User: A lone tryptophan marks a loop between two helices of Xanthomonas conjugal transfer protein TraD. How does this antibody Fv meet that site?

Target: MSEKRAHEIARLERIVAAQRERLTKLKEAEVKAQRAARRAQLTRLKIAAGGLVSIAGLLEEDRGFVLGALLQVRDAMSKPEWSEAQYLALKRLGDTELAAREAQRKFGNGSMEE

Starting Fv: VH: QVQLQESGPGLVKPSETLSLTCTVSGFSASDSSVHWVRQAPGKGLEWLGVIDGEGDAAYNTPFTSRLTISVDTSKNQFSLKLSSVTAADTAVYYCARGDSGALSHWGQGTLVTVSS VL: EIVLTQSPDFQSVTPKEKVTITCRASQSVYKQLHWYQQKPDQSPKLLIKHATELASGIPSRFSGSGSGTDFTLTINSLEAEDAATYYCQQSYILPYTFGQGTKLEIK

Computed backbone of the complex, before any changes:
């Protein structure tokens, strides 16, 4: 049997093994990156929620009181009369306040625009 | 008797805006919410968004930048506009009446194909 | 977002048999879960609302049970006209979401 053929087979096997290892490491890096991105997203969401509590004027209130208010909404959501009607009413309330704050921020920062 | 009917062009070119109308009868647009749901050929149901008679809307997360839902209570009509469409937006589009979270009455649906 | 996972994806069944379809939510939706039937080339039709309440005009062979995360749609004596795709949908949190569907066929 050709000694040259056996050598070529072994060479190709080493190349395949090296490429499999590289592929494994790339897949592992991708998973790690996706998990890190998810953690960063969750942190941004938590900070944004804290900003809403501040806008509501409740940032320095008792933590049990703030959580209790939110739990009352969650409890209402568990009832059969809860639907998109209640959601949209709450959203309108919040969106109105956010829009008012945006206008106020522009006027407070708009001395060079006016 | 409650009825909903979707209408609009069946063919839309990529990158353009898909525009649909839902005409309702048997209830007032001012007193009810209407949902939009779509179904790609051979696929499941995908909730797009909802609007109430006050004109307040909420959208599914992937669509918040491209989707607008509106209401004209004087015409008992709801409208959907989806901008920057691609072939992935090819689907049957339904409007449905909301009733305590359930979708109690559905239109017959209209197929919209996104193709050059 | 709340993910609803139905089981099975597909079932071939004999008329007159009892059929059970499940829907599992990724978090509690309490009783804010609804079931729909969709026949080929038709719009979905509401079957069950709030997990257990039969919608108007729906035959009594259909029933729903469950709360929280685990829900079941039951057809007690399957009829040929029940061949369709069935979906669950939650209304606890926006966005509303649907299960991926369960297709029933008649043997």

Reply: All structures and binding effects here come from computation rather than measurement. Binder residues are marked VH or VL and numbered sequentially along each chain; unmarked residues are TraD's. VH Ser33, VH His35 and VL Tyr96 hydrogen-bond to Glu84, near Trp82 in the loop. VH Asp52 and VH Asp56 form salt bridges with Arg92, while VL covers Met77 to Pro80. This design is the first template, meaning the best so far.

User: Is it improved by VH p.Ser33Ala with VL p.Gln32Tyr and p.Tyr92Phe?

Reply: It appears not; predicted binding worsens greatly. No reliable pose emerges. Alanine cannot keep serine's hydrogen bond to Glu84, and VL Gln32's bonds to the Met77 and Lys79 backbone may also be lost.

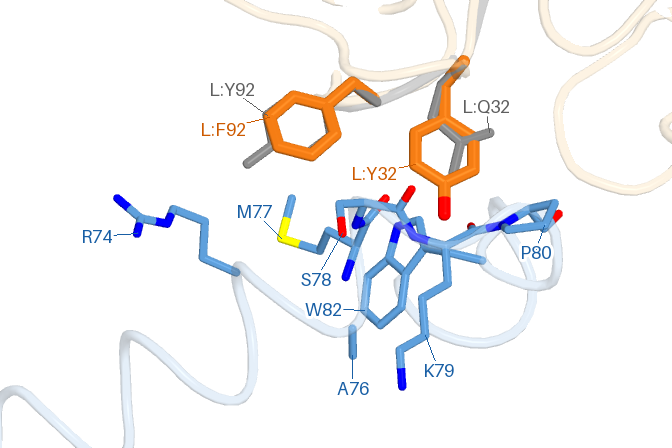
VL p.Tyr92Phe and p.Gln32Tyr are overlaid on the template pose, with old side chains gray, new ones orange and target residues, including Met77 and Lys79, blue. In every panel, a dashed line is a polar contact in that particular model; the discussion ignores those that don't recur across predictions.

User: With VH p.Asp56Pro and p.Ala58Ser plus VL p.Leu94Phe, how would the binder fare?

Reply: Likely on par with the template, which stays. Proline gives up the Arg92 salt bridge and Leu88 contact, but VH Glu54 now pairs with Arg92, perhaps compensating. VH Ser58 meets Lys91, and VL Phe94 keeps the Tyr87 contact.

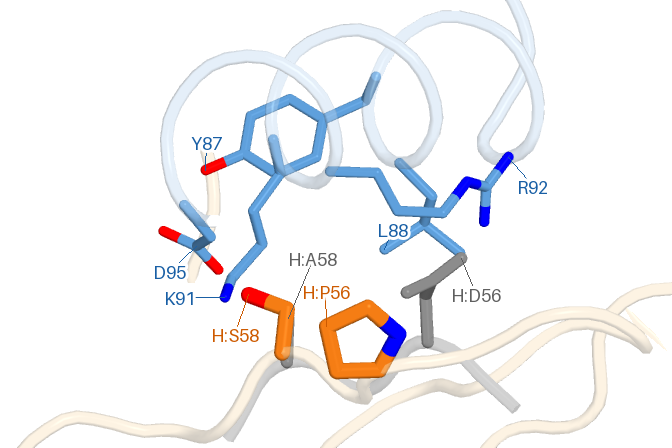
VH p.Asp56Pro and p.Ala58Ser appear with Leu88, Lys91 and Arg92.

User: Do VH p.Ser33Lys and VL p.Tyr30Phe compromise binding?

Reply: No, this mutant is predicted to match the template, though in a different pose. VH residue 33 leaves Glu84 for Phe107 and the Lys106 backbone, and VL residue 30 loses Ser78. Neither mutation is kept.

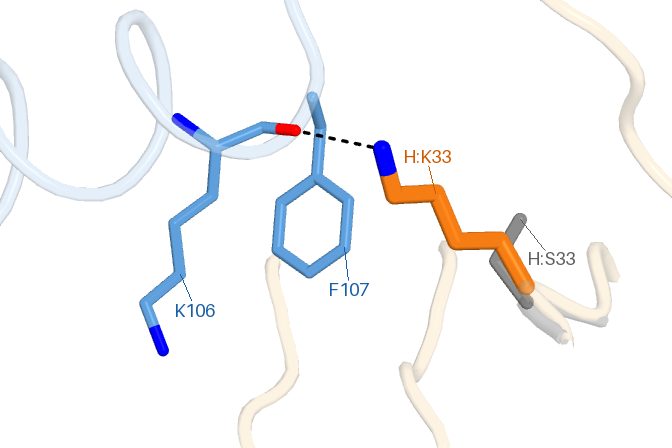
VH p.Ser33Lys appears with Lys106 and Phe107, the template overlaid on the mutant's pose.

User: Is the binder improved by VH p.Gly98Ser with VL p.Ile93Asn and p.Leu94Ile?

Reply: It appears not; modelled binding worsens, and the pose is uncertain. In the template, VH Gly98 grazes Glu84, VL Ile93 rests on Met77 and VL Leu94 on Tyr87. Polar asparagine may suit methionine poorly, but its effect is not isolated.

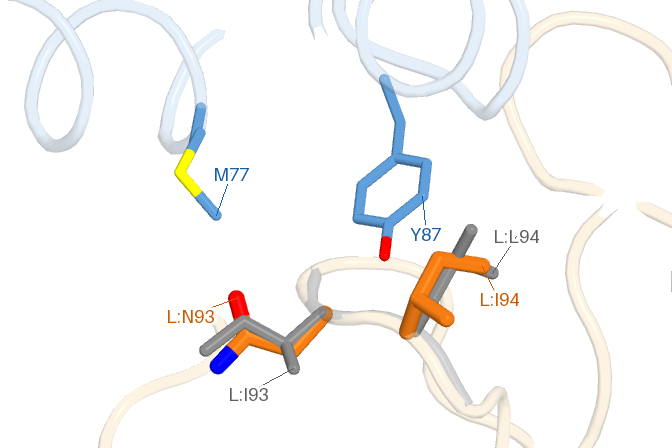
VL p.Leu94Ile and p.Ile93Asn sit by Met77 and Tyr87 in the template pose.

User: How would VH p.Ser100Leu with VL p.Gln32Glu and p.Tyr92Asp fare?

Reply: Likely far worse than the template, with no dependable pose. Glutamate cannot donate hydrogen bonds to the target backbone as glutamine can, and aspartate replaces a ring against Met77 with a charge. Either could hurt.

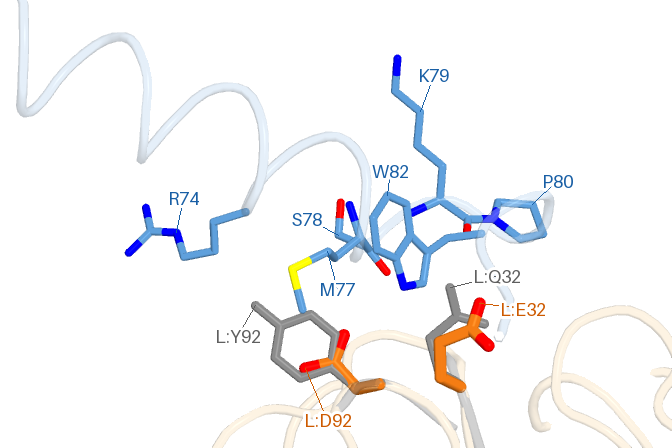
VL p.Tyr92Asp and p.Gln32Glu sit by Met77 and Lys79 in the template pose.

User: Do VH p.Ser33Lys and p.Val50Glu with VL p.Leu94Trp compromise binding?

Reply: Yes, severely, by prediction. The mutant cannot be placed reliably. VH Val50 lies near Glu84 and Leu88, so an acid there might be repelled, while tryptophan might crowd Tyr87.

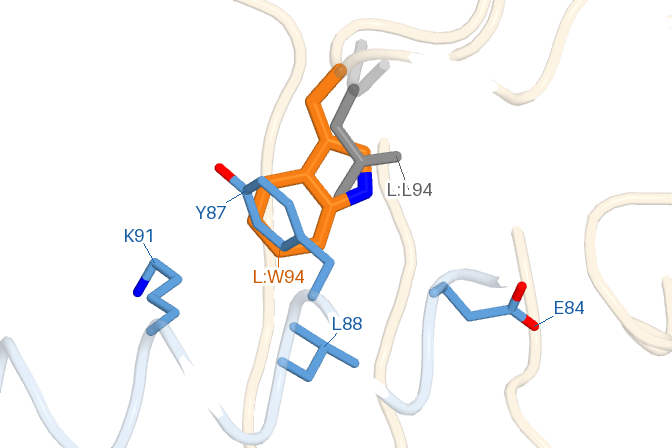
VL p.Leu94Trp sits by Tyr87 and Leu88 in the template pose.

User: Is the binder improved by VH p.Ser100Glu and p.Gly101Leu with VL p.Ile93Pro?

Reply: It appears not; computed binding falls sharply. The original VH residues only brush the target loop, while VL Ile93 contacts Met77. Without a trustworthy new pose, the contacts leave the cause open.

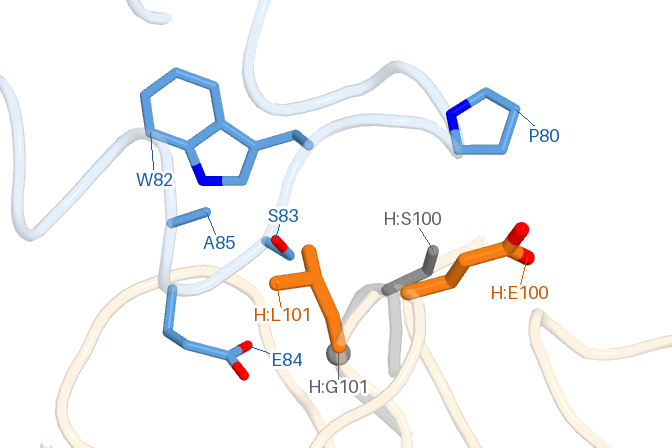
VH p.Gly101Leu and p.Ser100Glu sit by Trp82, Ser83 and Glu84 in the template pose.

User: Were the binder to carry VH p.Ser33Arg and VL p.Gln32Phe, how would it fare?

Reply: Likely on par with the template, which remains. The pose shifts: VH Arg33 reaches Phe107 and the Lys106 backbone instead of Glu84, and VL Phe32 meets Asn109 instead of Met77 and Lys79. The tie therefore says little about the original site.

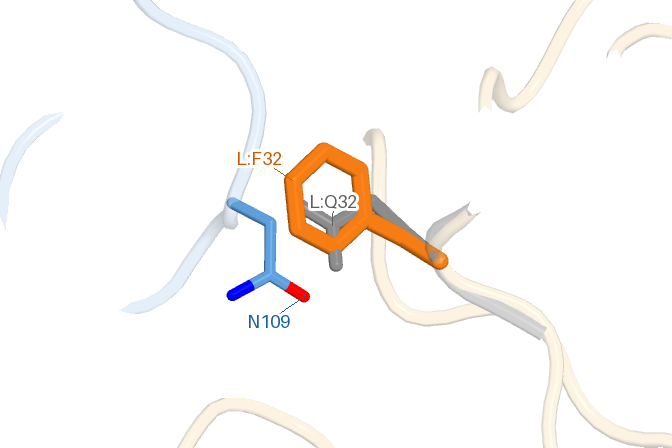
VL p.Gln32Phe appears with Asn109, the template overlaid on the mutant's pose.

User: Do VH p.His35Asn and p.Gly98Tyr compromise binding?

Reply: Yes, it is expected to weaken, and no pose is convincing. Both positions adjoin Glu84, where asparagine may miss histidine's hydrogen bond and tyrosine may not fit in glycine's place.

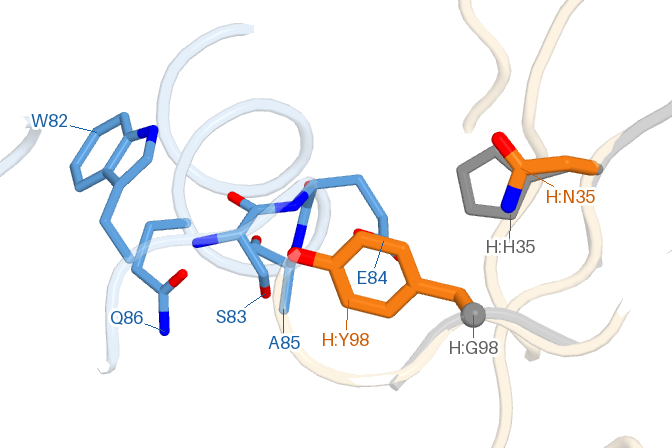
VH p.Gly98Tyr and p.His35Asn sit by Ser83, Glu84 and Ala85 in the template pose.

User: Is the binder improved by VH p.Asp56Glu and p.Gly101Leu with VL p.Tyr92Phe?

Reply: It appears so; predicted binding improves greatly, making this the template. The longer VH Glu56 switches its salt bridge from Arg92 to Lys91, although it nears like-charged Asp95. VH Leu101 lies against Ser83 and Glu84, which glycine hardly reached, and its backbone hydrogen-bonds to Glu84. VL Phe92 adds Arg74 and Ser78 to its Met77 contact.

Broader packing may outweigh the Glu84 hydrogen bonds that VH Ser33 and VL Tyr96 lose, but no single mutation can be credited. Two of them also occur in much poorer mutants, so a poor combination need not condemn its parts.

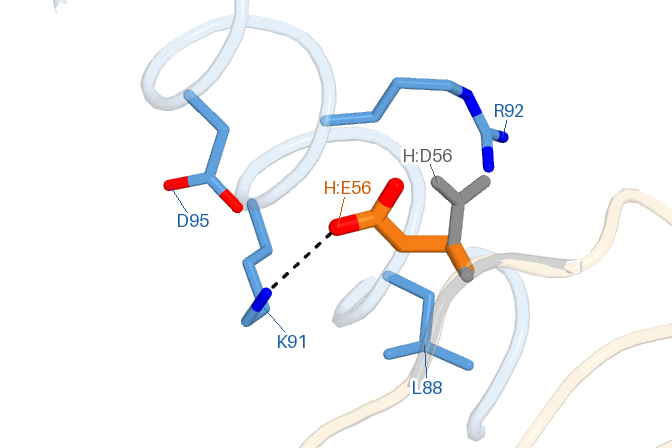
VH p.Asp56Glu appears with Leu88, Lys91, Arg92 and Asp95.

User: How would VH p.Glu56Tyr with VL p.Lys31Asn and p.Phe92Ile fare?

Reply: Likely far worse than the new template. The pose is unresolved, but removing the acid paired with Lys91 and the ring over Met77 plausibly costs more than changing VL Lys31, which only skims Ser78.

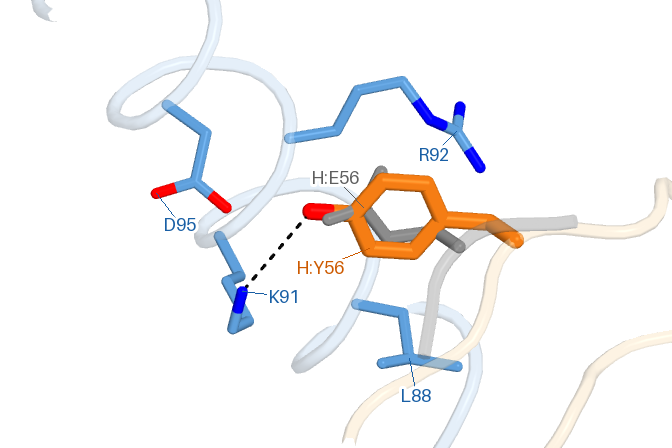
VH p.Glu56Tyr appears with Leu88, Lys91, Arg92 and Asp95.

User: Do VH p.Ser33His and p.Ser100Thr compromise binding?

Reply: No, predicted binding matches the template, and neither is kept. Histidine retains the Glu84 contact and adds Ala85, while VH Val50 loses Glu84. Threonine, like serine, scarcely reaches the loop.

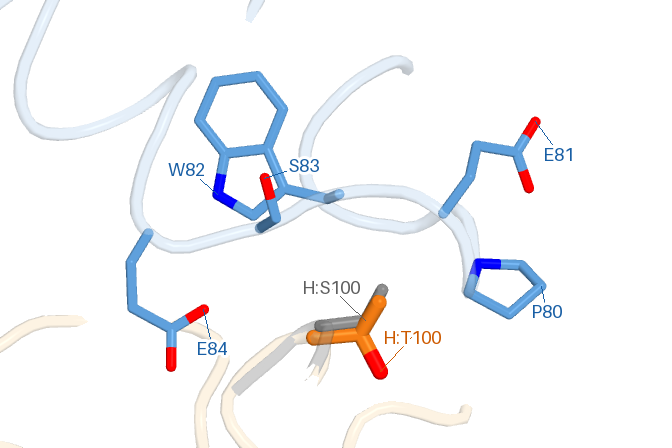
VH p.Ser100Thr appears with target residues Pro80 to Glu84.

User: Is the binder improved by VH p.Ser100Lys and VL p.Leu94Pro?

Reply: It appears so; modelled binding improves, and this becomes the template. Lysine rests against Glu81, which serine only grazed; opposite charges may help, though no salt bridge is modelled. Proline keeps the Tyr87 contact and may stiffen its own loop, while VH Leu101 gains Trp82. The two contributions cannot be separated.

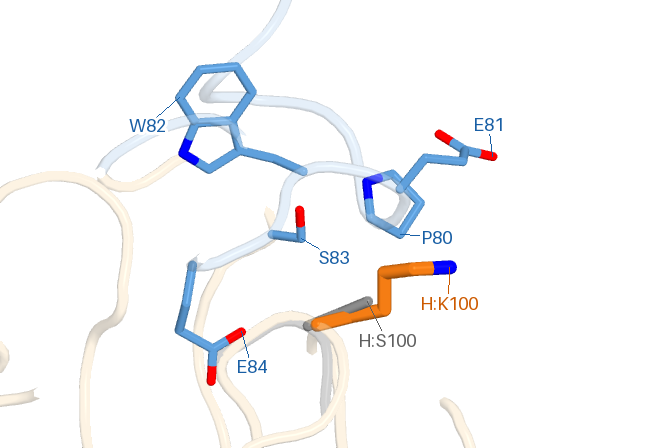
VH p.Ser100Lys appears with target residues Pro80 to Glu84.

User: Were it to carry VL p.Tyr30Asn, p.Gln32Trp and p.Tyr96Trp, how would it fare?

Reply: Likely far worse than the template. VL Asn30 trades packing for a hydrogen bond to Ser78, and VL Trp96 gains Tyr87. VL Trp32 covers Ser78 to Pro80 and keeps the backbone bond to Met77, but not to Lys79. Meanwhile VH Lys100 loses Glu81 and VH Leu101 loses Trp82, suggesting that added bulk disturbs the fit across the loop.

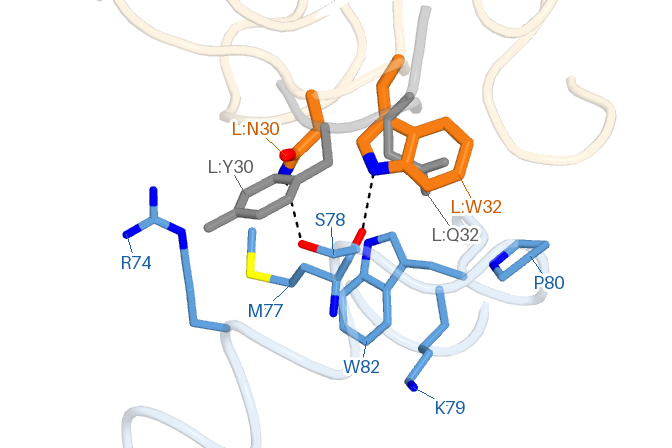
VL p.Gln32Trp and p.Tyr30Asn appear with target residues Met77 to Pro80.

User: Do VH p.Lys100Met and VL p.Gln32Thr compromise binding?

Reply: Yes, the predicted loss is large. Methionine still touches Glu81, though without a charge. The shorter threonine loses glutamine's hold on Met77, Ser78 and Lys79, and VL His50 lets go of Pro80. Those losses are a plausible cause, but either mutation may contribute.

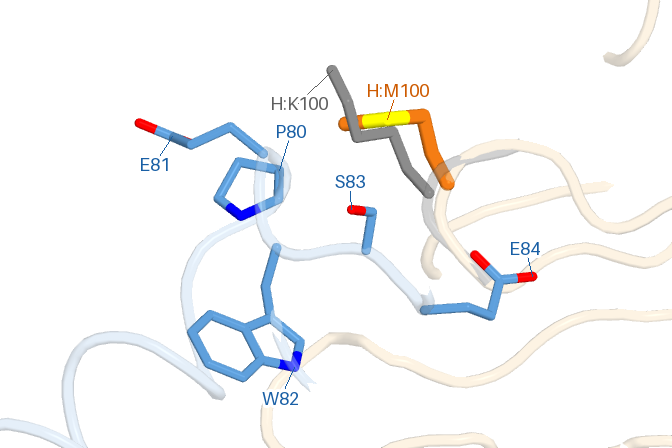
VH p.Lys100Met appears with target residues Pro80 to Glu84.

User: Which design ranks highest?

Reply: The one carrying VH p.Asp56Glu, p.Ser100Lys and p.Gly101Leu with VL p.Tyr92Phe and p.Leu94Pro. It is predicted to bind far better than the start, with moderate confidence in its interface.

Its sequence: VH: QVQLQESGPGLVKPSETLSLTCTVSGFSASDSSVHWVRQAPGKGLEWLGVIDGEGEAAYNTPFTSRLTISVDTSKNQFSLKLSSVTAADTAVYYCARGDKLALSHWGQGTLVTVSS VL: EIVLTQSPDFQSVTPKEKVTITCRASQSVYKQLHWYQQKPDQSPKLLIKHATELASGIPSRFSGSGSGTDFTLTINSLEAEDAATYYCQQSFIPPYTFGQGTKLEIK

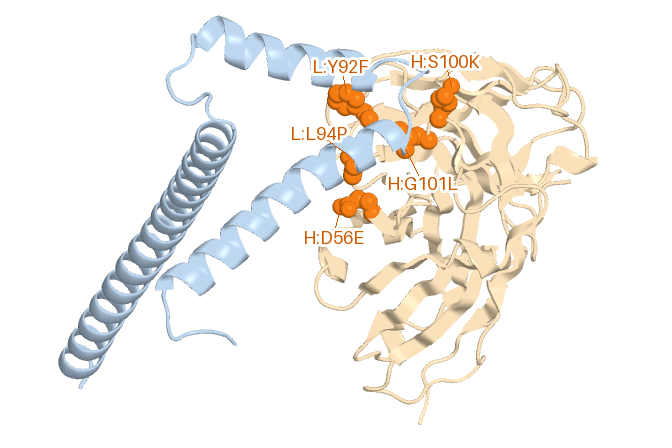
The whole complex shows TraD in pale blue and the binder in pale orange, with side chains that differ from the start as orange spheres.

User: What does this target want from a binder?

Reply: The predictions favor acids at VH 52 and 56 facing Arg92 and Lys91. Along the loop, they favor VH His35 hydrogen-bonding to Glu84, leucine at VH 101 against Trp82 to Glu84, and lysine at VH 100 beside Glu81. VL Gln32 and VL His50 supply hydrogen bonds to the target backbone, while an aromatic ring at VL 92 covers Met77 and a nonpolar residue such as proline at VL 94 meets Tyr87.

They argue against replacing VL Gln32, since every such mutant fares far worse or only ties in another pose. Long basic residues at VH 33, side chains larger than glycine's at VH 98, nonaromatic residues at VL 92, and asparagine or proline at VL 93 also look best avoided. Because the mutations always come in groups, each preference remains an inference.